Designing a minibinder against shikimate kinase

A leucine on a helix of our target, shikimate kinase from Flavobacteriales, lies amid a largely polar site, facing two helices of a 94-residue binder. All structures here are computed, and every effect on binding comes from calculation rather than experiment.

Target sequence: MFYEFNSLKEEHKYNTIYLLGFMGAGKTSMGAAVAKRLGIRFIDTDDYIALMQGSSVKQLIENQGEGHFRKLEKNALLSIMKDNDRKIIATGGGMPCYEDNMERMMSSGYTIYLEWPLDVLHDRIKNSIERPLIQLNKDRLKSFLKEELNKRESIYKCADLTLEMPSVESLYNSILSIP

Starting binder: SSEDERNLTPEERLDARMDRHSEFKESLKELAKRPDVTYEEAKREVDEYVEREEERAKGLPDEEEAREFVKRARGVLEDILEAAEKAEERRKRQ

Folding the sequences together gives this model.
Amino acid sequence: MFYEFNSLKEEHKYNTIYLLGFMGAGKTSMGAAVAKRLGIRFIDTDDYIALMQGSSVKQLIENQGEGHFRKLEKNALLSIMKDNDRKIIATGGGMPCYEDNMERMMSSGYTIYLEWPLDVLHDRIKNSIERPLIQLNKDRLKSFLKEELNKRESIYKCADLTLEMPSVESLYNSILSIP
Amino acid sequence: SSEDERNLTPEERLDARMDRHSEFKESLKELAKRPDVTYEEAKREVDEYVEREEERAKGLPDEEEAREFVKRARGVLEDILEAAEKAEERRKRQ
């Protein structure tokens, strides 16, 4: 029934919370943990796209290109916007930066940027083998990530809220405090 | 698990299928990280997941859509199976 779900502030003006951030920011892990505590839906847009297409994101990009994948991200956003259920959305790192997606997110939900120092993001990513295009030597990877973050950070900082070095607890409390 | 999905809306059934897939995918990723993982072990887990989901699909109002979802969900997991296979092959060469 509606035990903890109705204790979530009904007066805040958004049912959808978008988590933004660079790769390694913890959007999926923290988003899923907080959604579970709140008793609301959690959607990772990469998982959503992969399941609708029947192929992993890696395979979609390899077979059809990054530009096609960005179009799939836009279509996923439009589908998510149609649903008025309370939910937390973990967005892809480049998703807010494509076309008018950031405007669409800000007009349909509350946006939270999960901000981390580059060194922390680098440490989290350098041990991941899931991203073969990022398997560069240590010096090239860090400079590549710095370049990519610099391109995106101004968009991320347009979010309604920036959380520096968030935890599950600080994200949870921030969501409960949405005006 | 013991819920009767026949009384859910099509959207609720899809959400449930996506949630179960996400939970299974995370467990499969953890299995694939084990230093002693084999391809056959990972494949058996995927096959069992597929069998459970196909059984759930039987008799649903949207049975055909549910079966198509299971096919797509299986396809999404191929990268994890490939990772387990490659990890096993690297161990055999050492």

That leucine is Leu51. It meets Met18 and His21 from the binder's second helix, and Phe69, Arg72 and Val76 from its fourth. Each mutant is made from the best design so far and compared with it.

1. Q: Do L14V, K29M and E82L together raise predicted binding? A: They don't; they lower it greatly, leaving no reliable pose. Binder Leu14, Lys29 and Glu82 only graze target Met52, Glu130 and Gln59, respectively. Such light contacts hardly explain the loss, and we cannot single out one change.

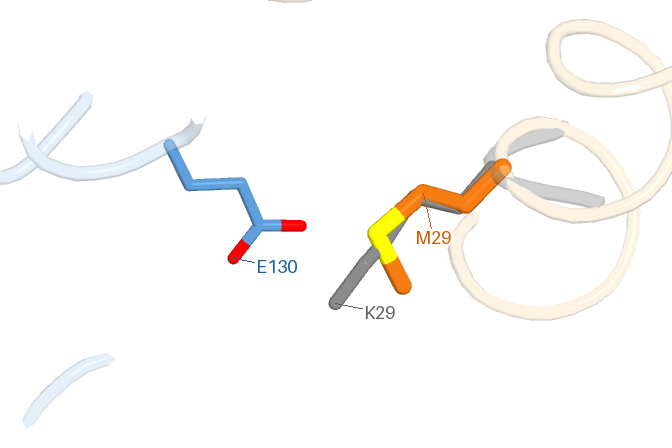
K29M, overlaid on the earlier pose near Glu130, with the old side chain gray, the new one orange and target residues blue. Each close-up shows one of several predicted models, with close polar atoms joined by dashes; the discussion ignores those that don't recur across predictions.

2. Q: Does M18F leave the target bound more firmly in the model? A: No, less firmly. Like the methionine, binder Phe18 rests on target Tyr48 and Leu51, and it adds Ile43. But the pose shifts: binder Asp15 nears the like charges of target Asp83 and Asp85, and binder Asp79 loses its hydrogen bond to target Gln59. A rigid ring may fit less easily than a flexible chain.

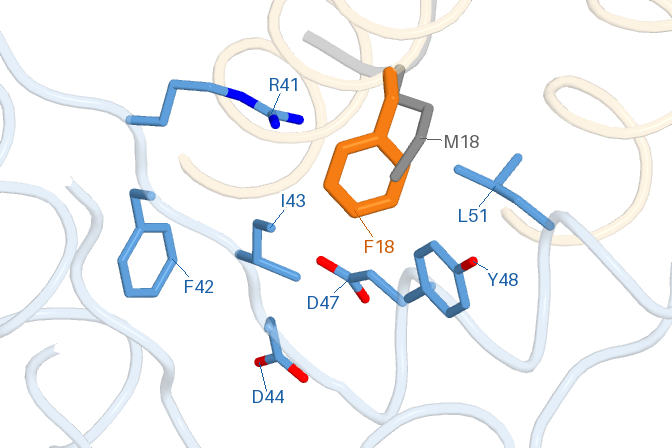
M18F with target Ile43, Tyr48 and Leu51.

3. Q: Tighter or looser predicted binding after F69P? A: Much looser, with no dependable pose. Binder Phe69 lies against target Leu51. Proline probably removes that hydrophobic cover and, lacking a backbone NH, disturbs the fourth helix.

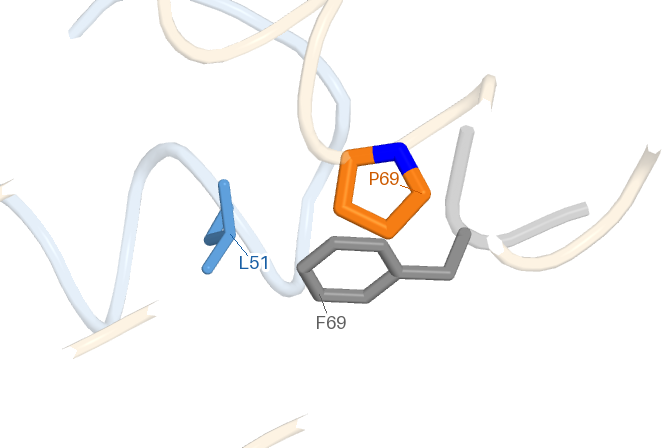
F69P beside target Leu51.

4. Q: How do F69W, R72L and G75A alter modelled recognition of the target? A: It worsens sharply, and the binder's placement becomes uncertain. Before, binder Phe69 covers target Leu51, Arg72 hydrogen-bonds to that leucine's backbone, and Gly75 brushes target Gly54. Added bulk or the missing bond could be responsible.

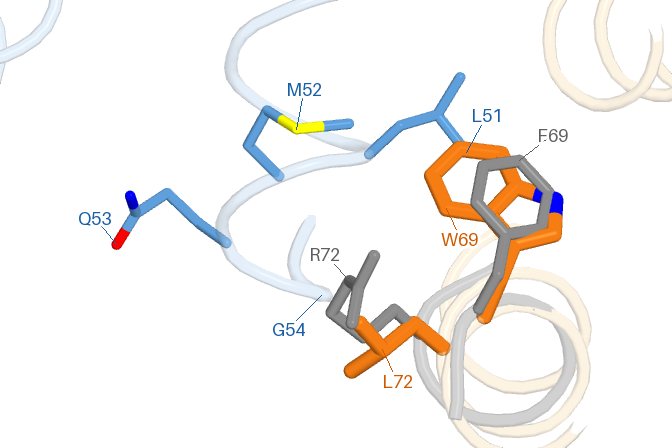
R72L and F69W, overlaid on the earlier pose near target Leu51, Met52 and Gly54.

5. Q: Does E82K raise predicted binding? A: It doesn't; binding falls steeply and no trustworthy pose emerges. Binder Glu82 scarcely reaches target Gln59, so the contacts leave this unexplained. Reversing the charge might upset the binder itself or its longer-range attraction to the target.

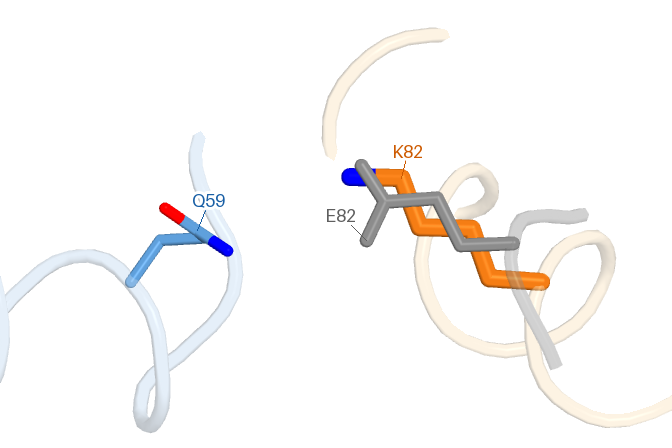
E82K near target Gln59.

6. Q: Would you expect a firmer hold after D79S? A: The predicted hold is far weaker, with no settled pose. Binder Asp79 hydrogen-bonds to target Ser56 and Gln59. Serine is polar too, but presumably too short to replace a carboxylate that can accept bonds from both.

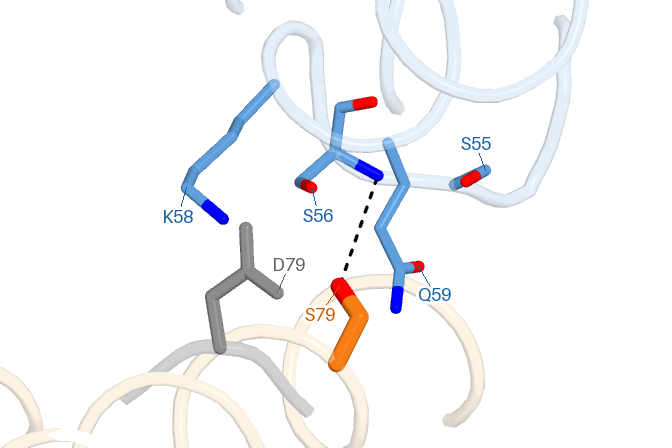
D79S with target Ser56 and Gln59.

7. Q: Tighter or looser in the model after D15N? A: Looser. Binder Asp15 forms a salt bridge with target Arg41, whereas neutral Asn15 hydrogen-bonds to Arg41 and Asp85. Binder Asp19 picks up a bridge to Arg41, but binder Asp79 lets go of target Gln59. The charge at position 15 seems worth keeping.

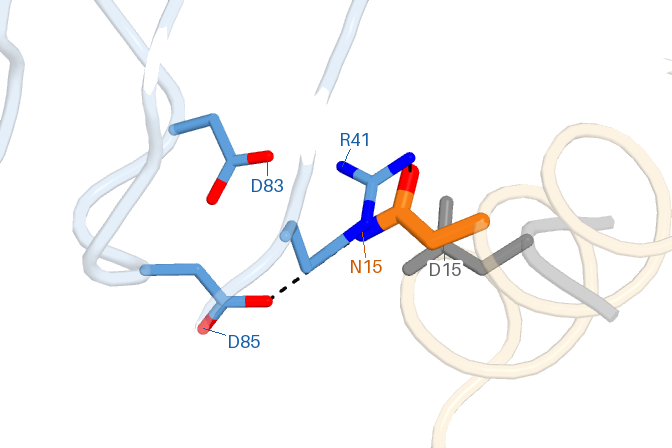
D15N among target Arg41, Asp83 and Asp85.

8. Q: What does D79P do to predicted recognition? A: It makes it much worse, and no clear pose remains. Proline cannot supply binder Asp79's hydrogen bonds to target Ser56 and Gln59, and may bend the helix. Since serine also fails, losing the carboxylate is a plausible shared cause.

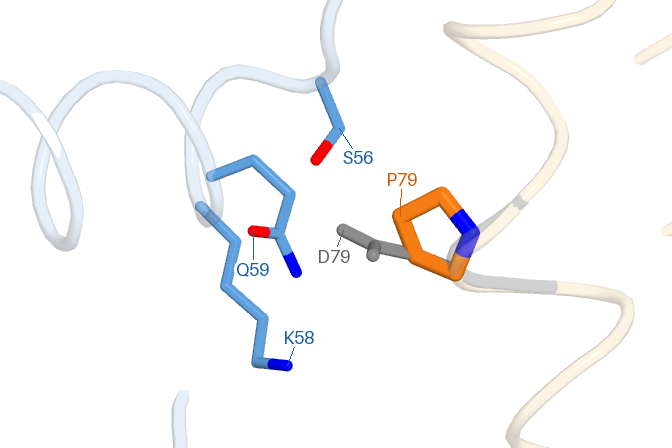
D79P, overlaid on the earlier pose near target Ser56 and Gln59.

9. Q: Does H21P raise computed binding? A: It doesn't; it lowers it drastically, leaving the pose unresolved. Binder His21 leans on target Leu51 from within the second helix. Proline likely costs both that contact and the helix's regular shape.

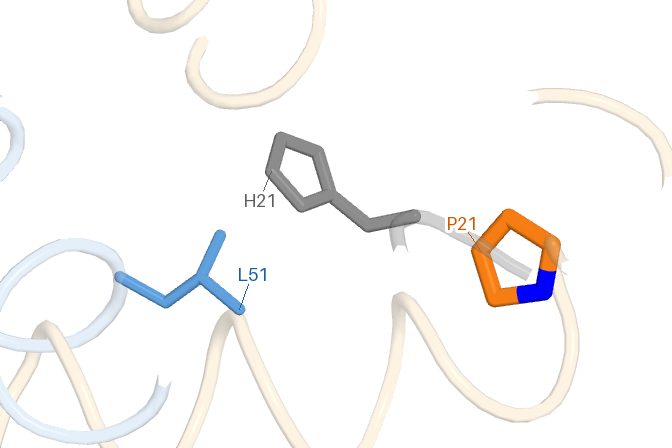
H21P, overlaid on the earlier pose beside target Leu51.

10. Q: Is the target predicted to be held more firmly with R72L alone? A: No, far less firmly, without a credible pose. Binder Arg72 lies along target Met52 and Gly54 and donates a hydrogen bond to the Leu51 backbone. Leucine has neither that reach nor a side-chain donor, the likely problem. This change could by itself account for mutant 4.

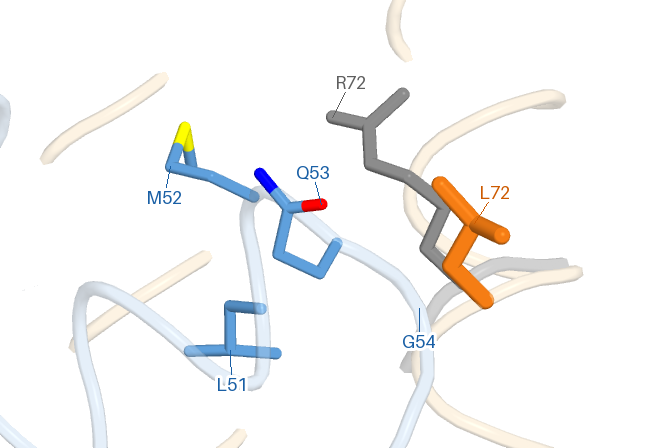
R72L, overlaid on the earlier pose near target Leu51, Met52 and Gly54.

11. Q: Tighter or looser predicted binding after E11R? A: Tighter. Binder Glu11 has no lasting target contact, while Arg11 forms a salt bridge with target Asp85 and lies against target Arg41. The new bridge and packing apparently outweigh bringing two positive charges together. E11R is carried forward.

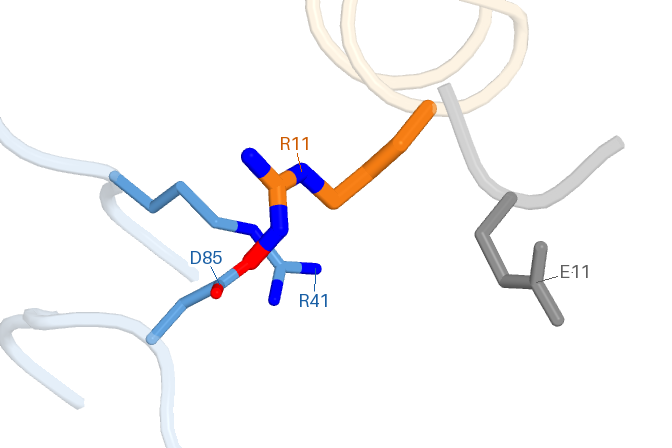
E11R with target Arg41 and Asp85.

12. Q: How do M18Y, A32M and V76D affect computed recognition? A: It deteriorates badly, with no convincing pose. Binder Met18 sits on target Tyr48 and Leu51, and binder Ala32 has no regular partner. Binder Val76 nestles against target Ala50, Leu51, Gly54 and Ser55, where burying a charge could be costly, though these changes aren't separated.

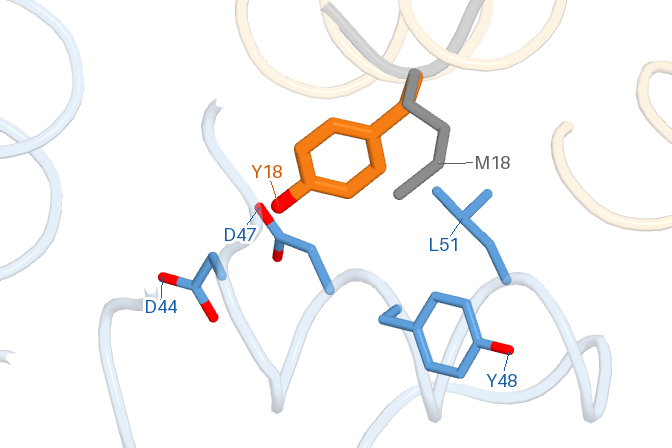
M18Y, overlaid on the earlier pose near target Tyr48 and Leu51.

13. Q: Do D19M, H21F and K29E raise predicted binding? A: They do. Binder Met19 reaches target Phe42, where the aspartate had no steady partner. Binder Phe21 keeps the histidine's contact with target Leu51 and adds Asp47, while Glu29 gives up the salt bridge that Lys29 has by now made with target Glu130. The pose shifts, drawing binder Met18 and Val76 off Leu51 and bringing binder Glu26 and Lys33 to target Thr28 and Asn127. Extra hydrophobic packing may explain the gain, but no single change can claim it. All three are kept.

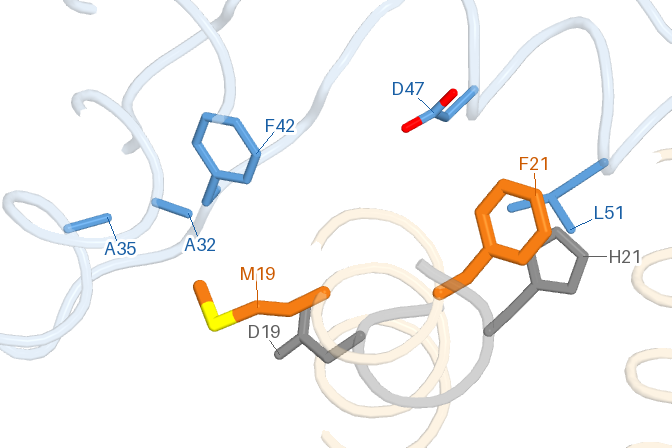
H21F and D19M with target Phe42, Asp47 and Leu51.

14. Q: Does M18Y alone give a firmer modelled grip than the best design so far? A: No, a much weaker one. Binder Met18 now touches just target Tyr48, and tyrosine adds Leu51. Yet the contacts with target Thr28 and Asn127 vanish, and binder Asp15 approaches negatively charged target Asp85. As with phenylalanine, a ring here seems to gain locally at the expense of the wider fit.

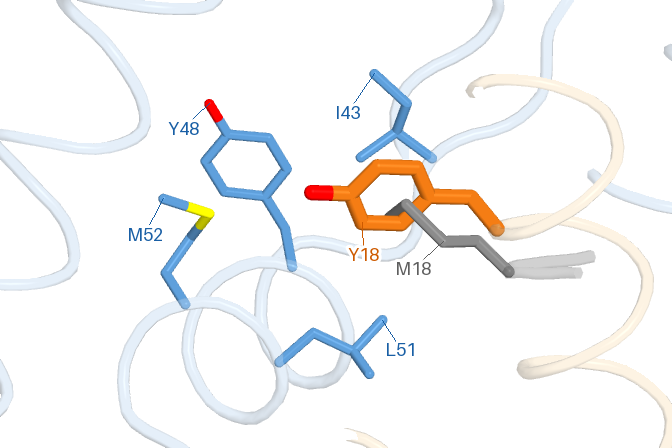
M18Y with target Tyr48 and Leu51.

15. Q: Tighter or looser computed binding after G75N? A: Tighter. Binder Asn75, like the glycine, only skims target Gly54, so direct contact doesn't explain it. Elsewhere, binder Met19 gains target Ala32, and binder Asp79 trades a hydrogen bond to the target's Ser56 backbone for one to Gln59. Replacing flexible glycine may steady the helix. G75N stays.

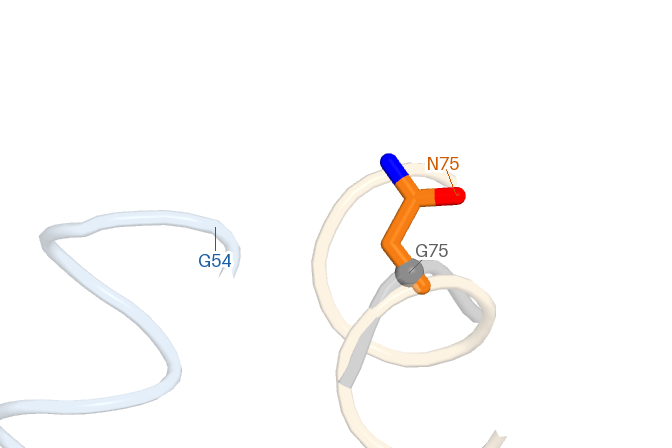
G75N beside target Gly54.

16. Q: How does E26F alter predicted recognition? A: It is essentially unchanged. Binder Glu26 rests on target Thr28, and phenylalanine rests on Ser29 instead. These small polar residues probably offer a ring little advantage, and Glu26 remains.

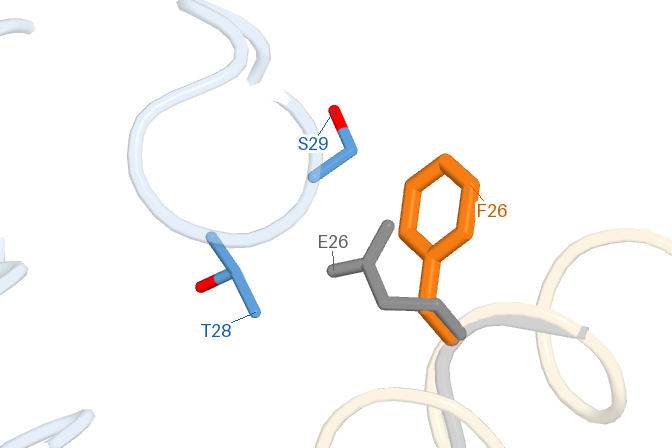
E26F with target Thr28 and Ser29.

The best design overall is mutant 15, carrying E11R, D19M, H21F, K29E and G75N. Its predicted binding is far better than the starting design's, and its interface is modelled with confidence.

Final binder: SSEDERNLTPRERLDARMMRFSEFKESLEELAKRPDVTYEEAKREVDEYVEREEERAKGLPDEEEAREFVKRARNVLEDILEAAEKAEERRKRQ

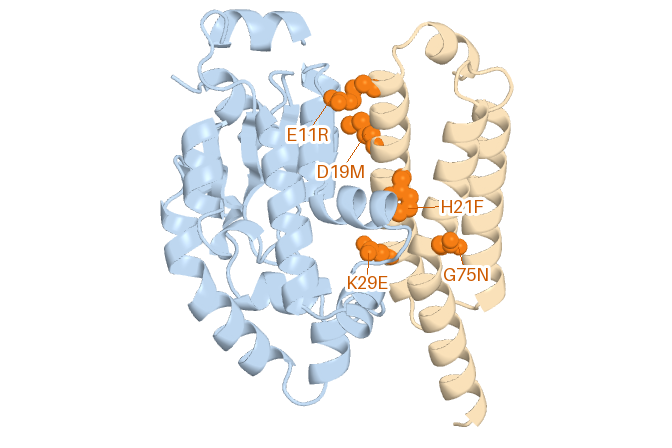
The final complex, with the target pale blue, the binder pale orange and side chains that differ from the start as orange spheres.

So what does this target want? The predictions favor hydrophobic cover for its Leu51, supplied by binder Met18, Phe21 and Phe69, with Val76 on the adjoining surface and Met19 reaching target Ala32, Lys36 and Phe42. Phe21 and Met19 are supported only as part of a group, and Val76 is never changed alone.

Around this patch, they favor specific polar partners: a long donor, Arg72, for the target's Leu51 backbone, and a carboxylate, Asp79, for its Ser56 and Gln59. Binder Asp15 pairs with target Arg41, and binder Arg11 with a nearby target aspartate, Asp83 in the final model. Asparagine is preferred to glycine at binder position 75, perhaps indirectly.

On the binder, the predictions argue against aromatic rings at 18, proline at 21, 69 or 79, leucine at 72, removing the negative charge at 15 or 79, and lysine at 82, however slight that position's contact looks.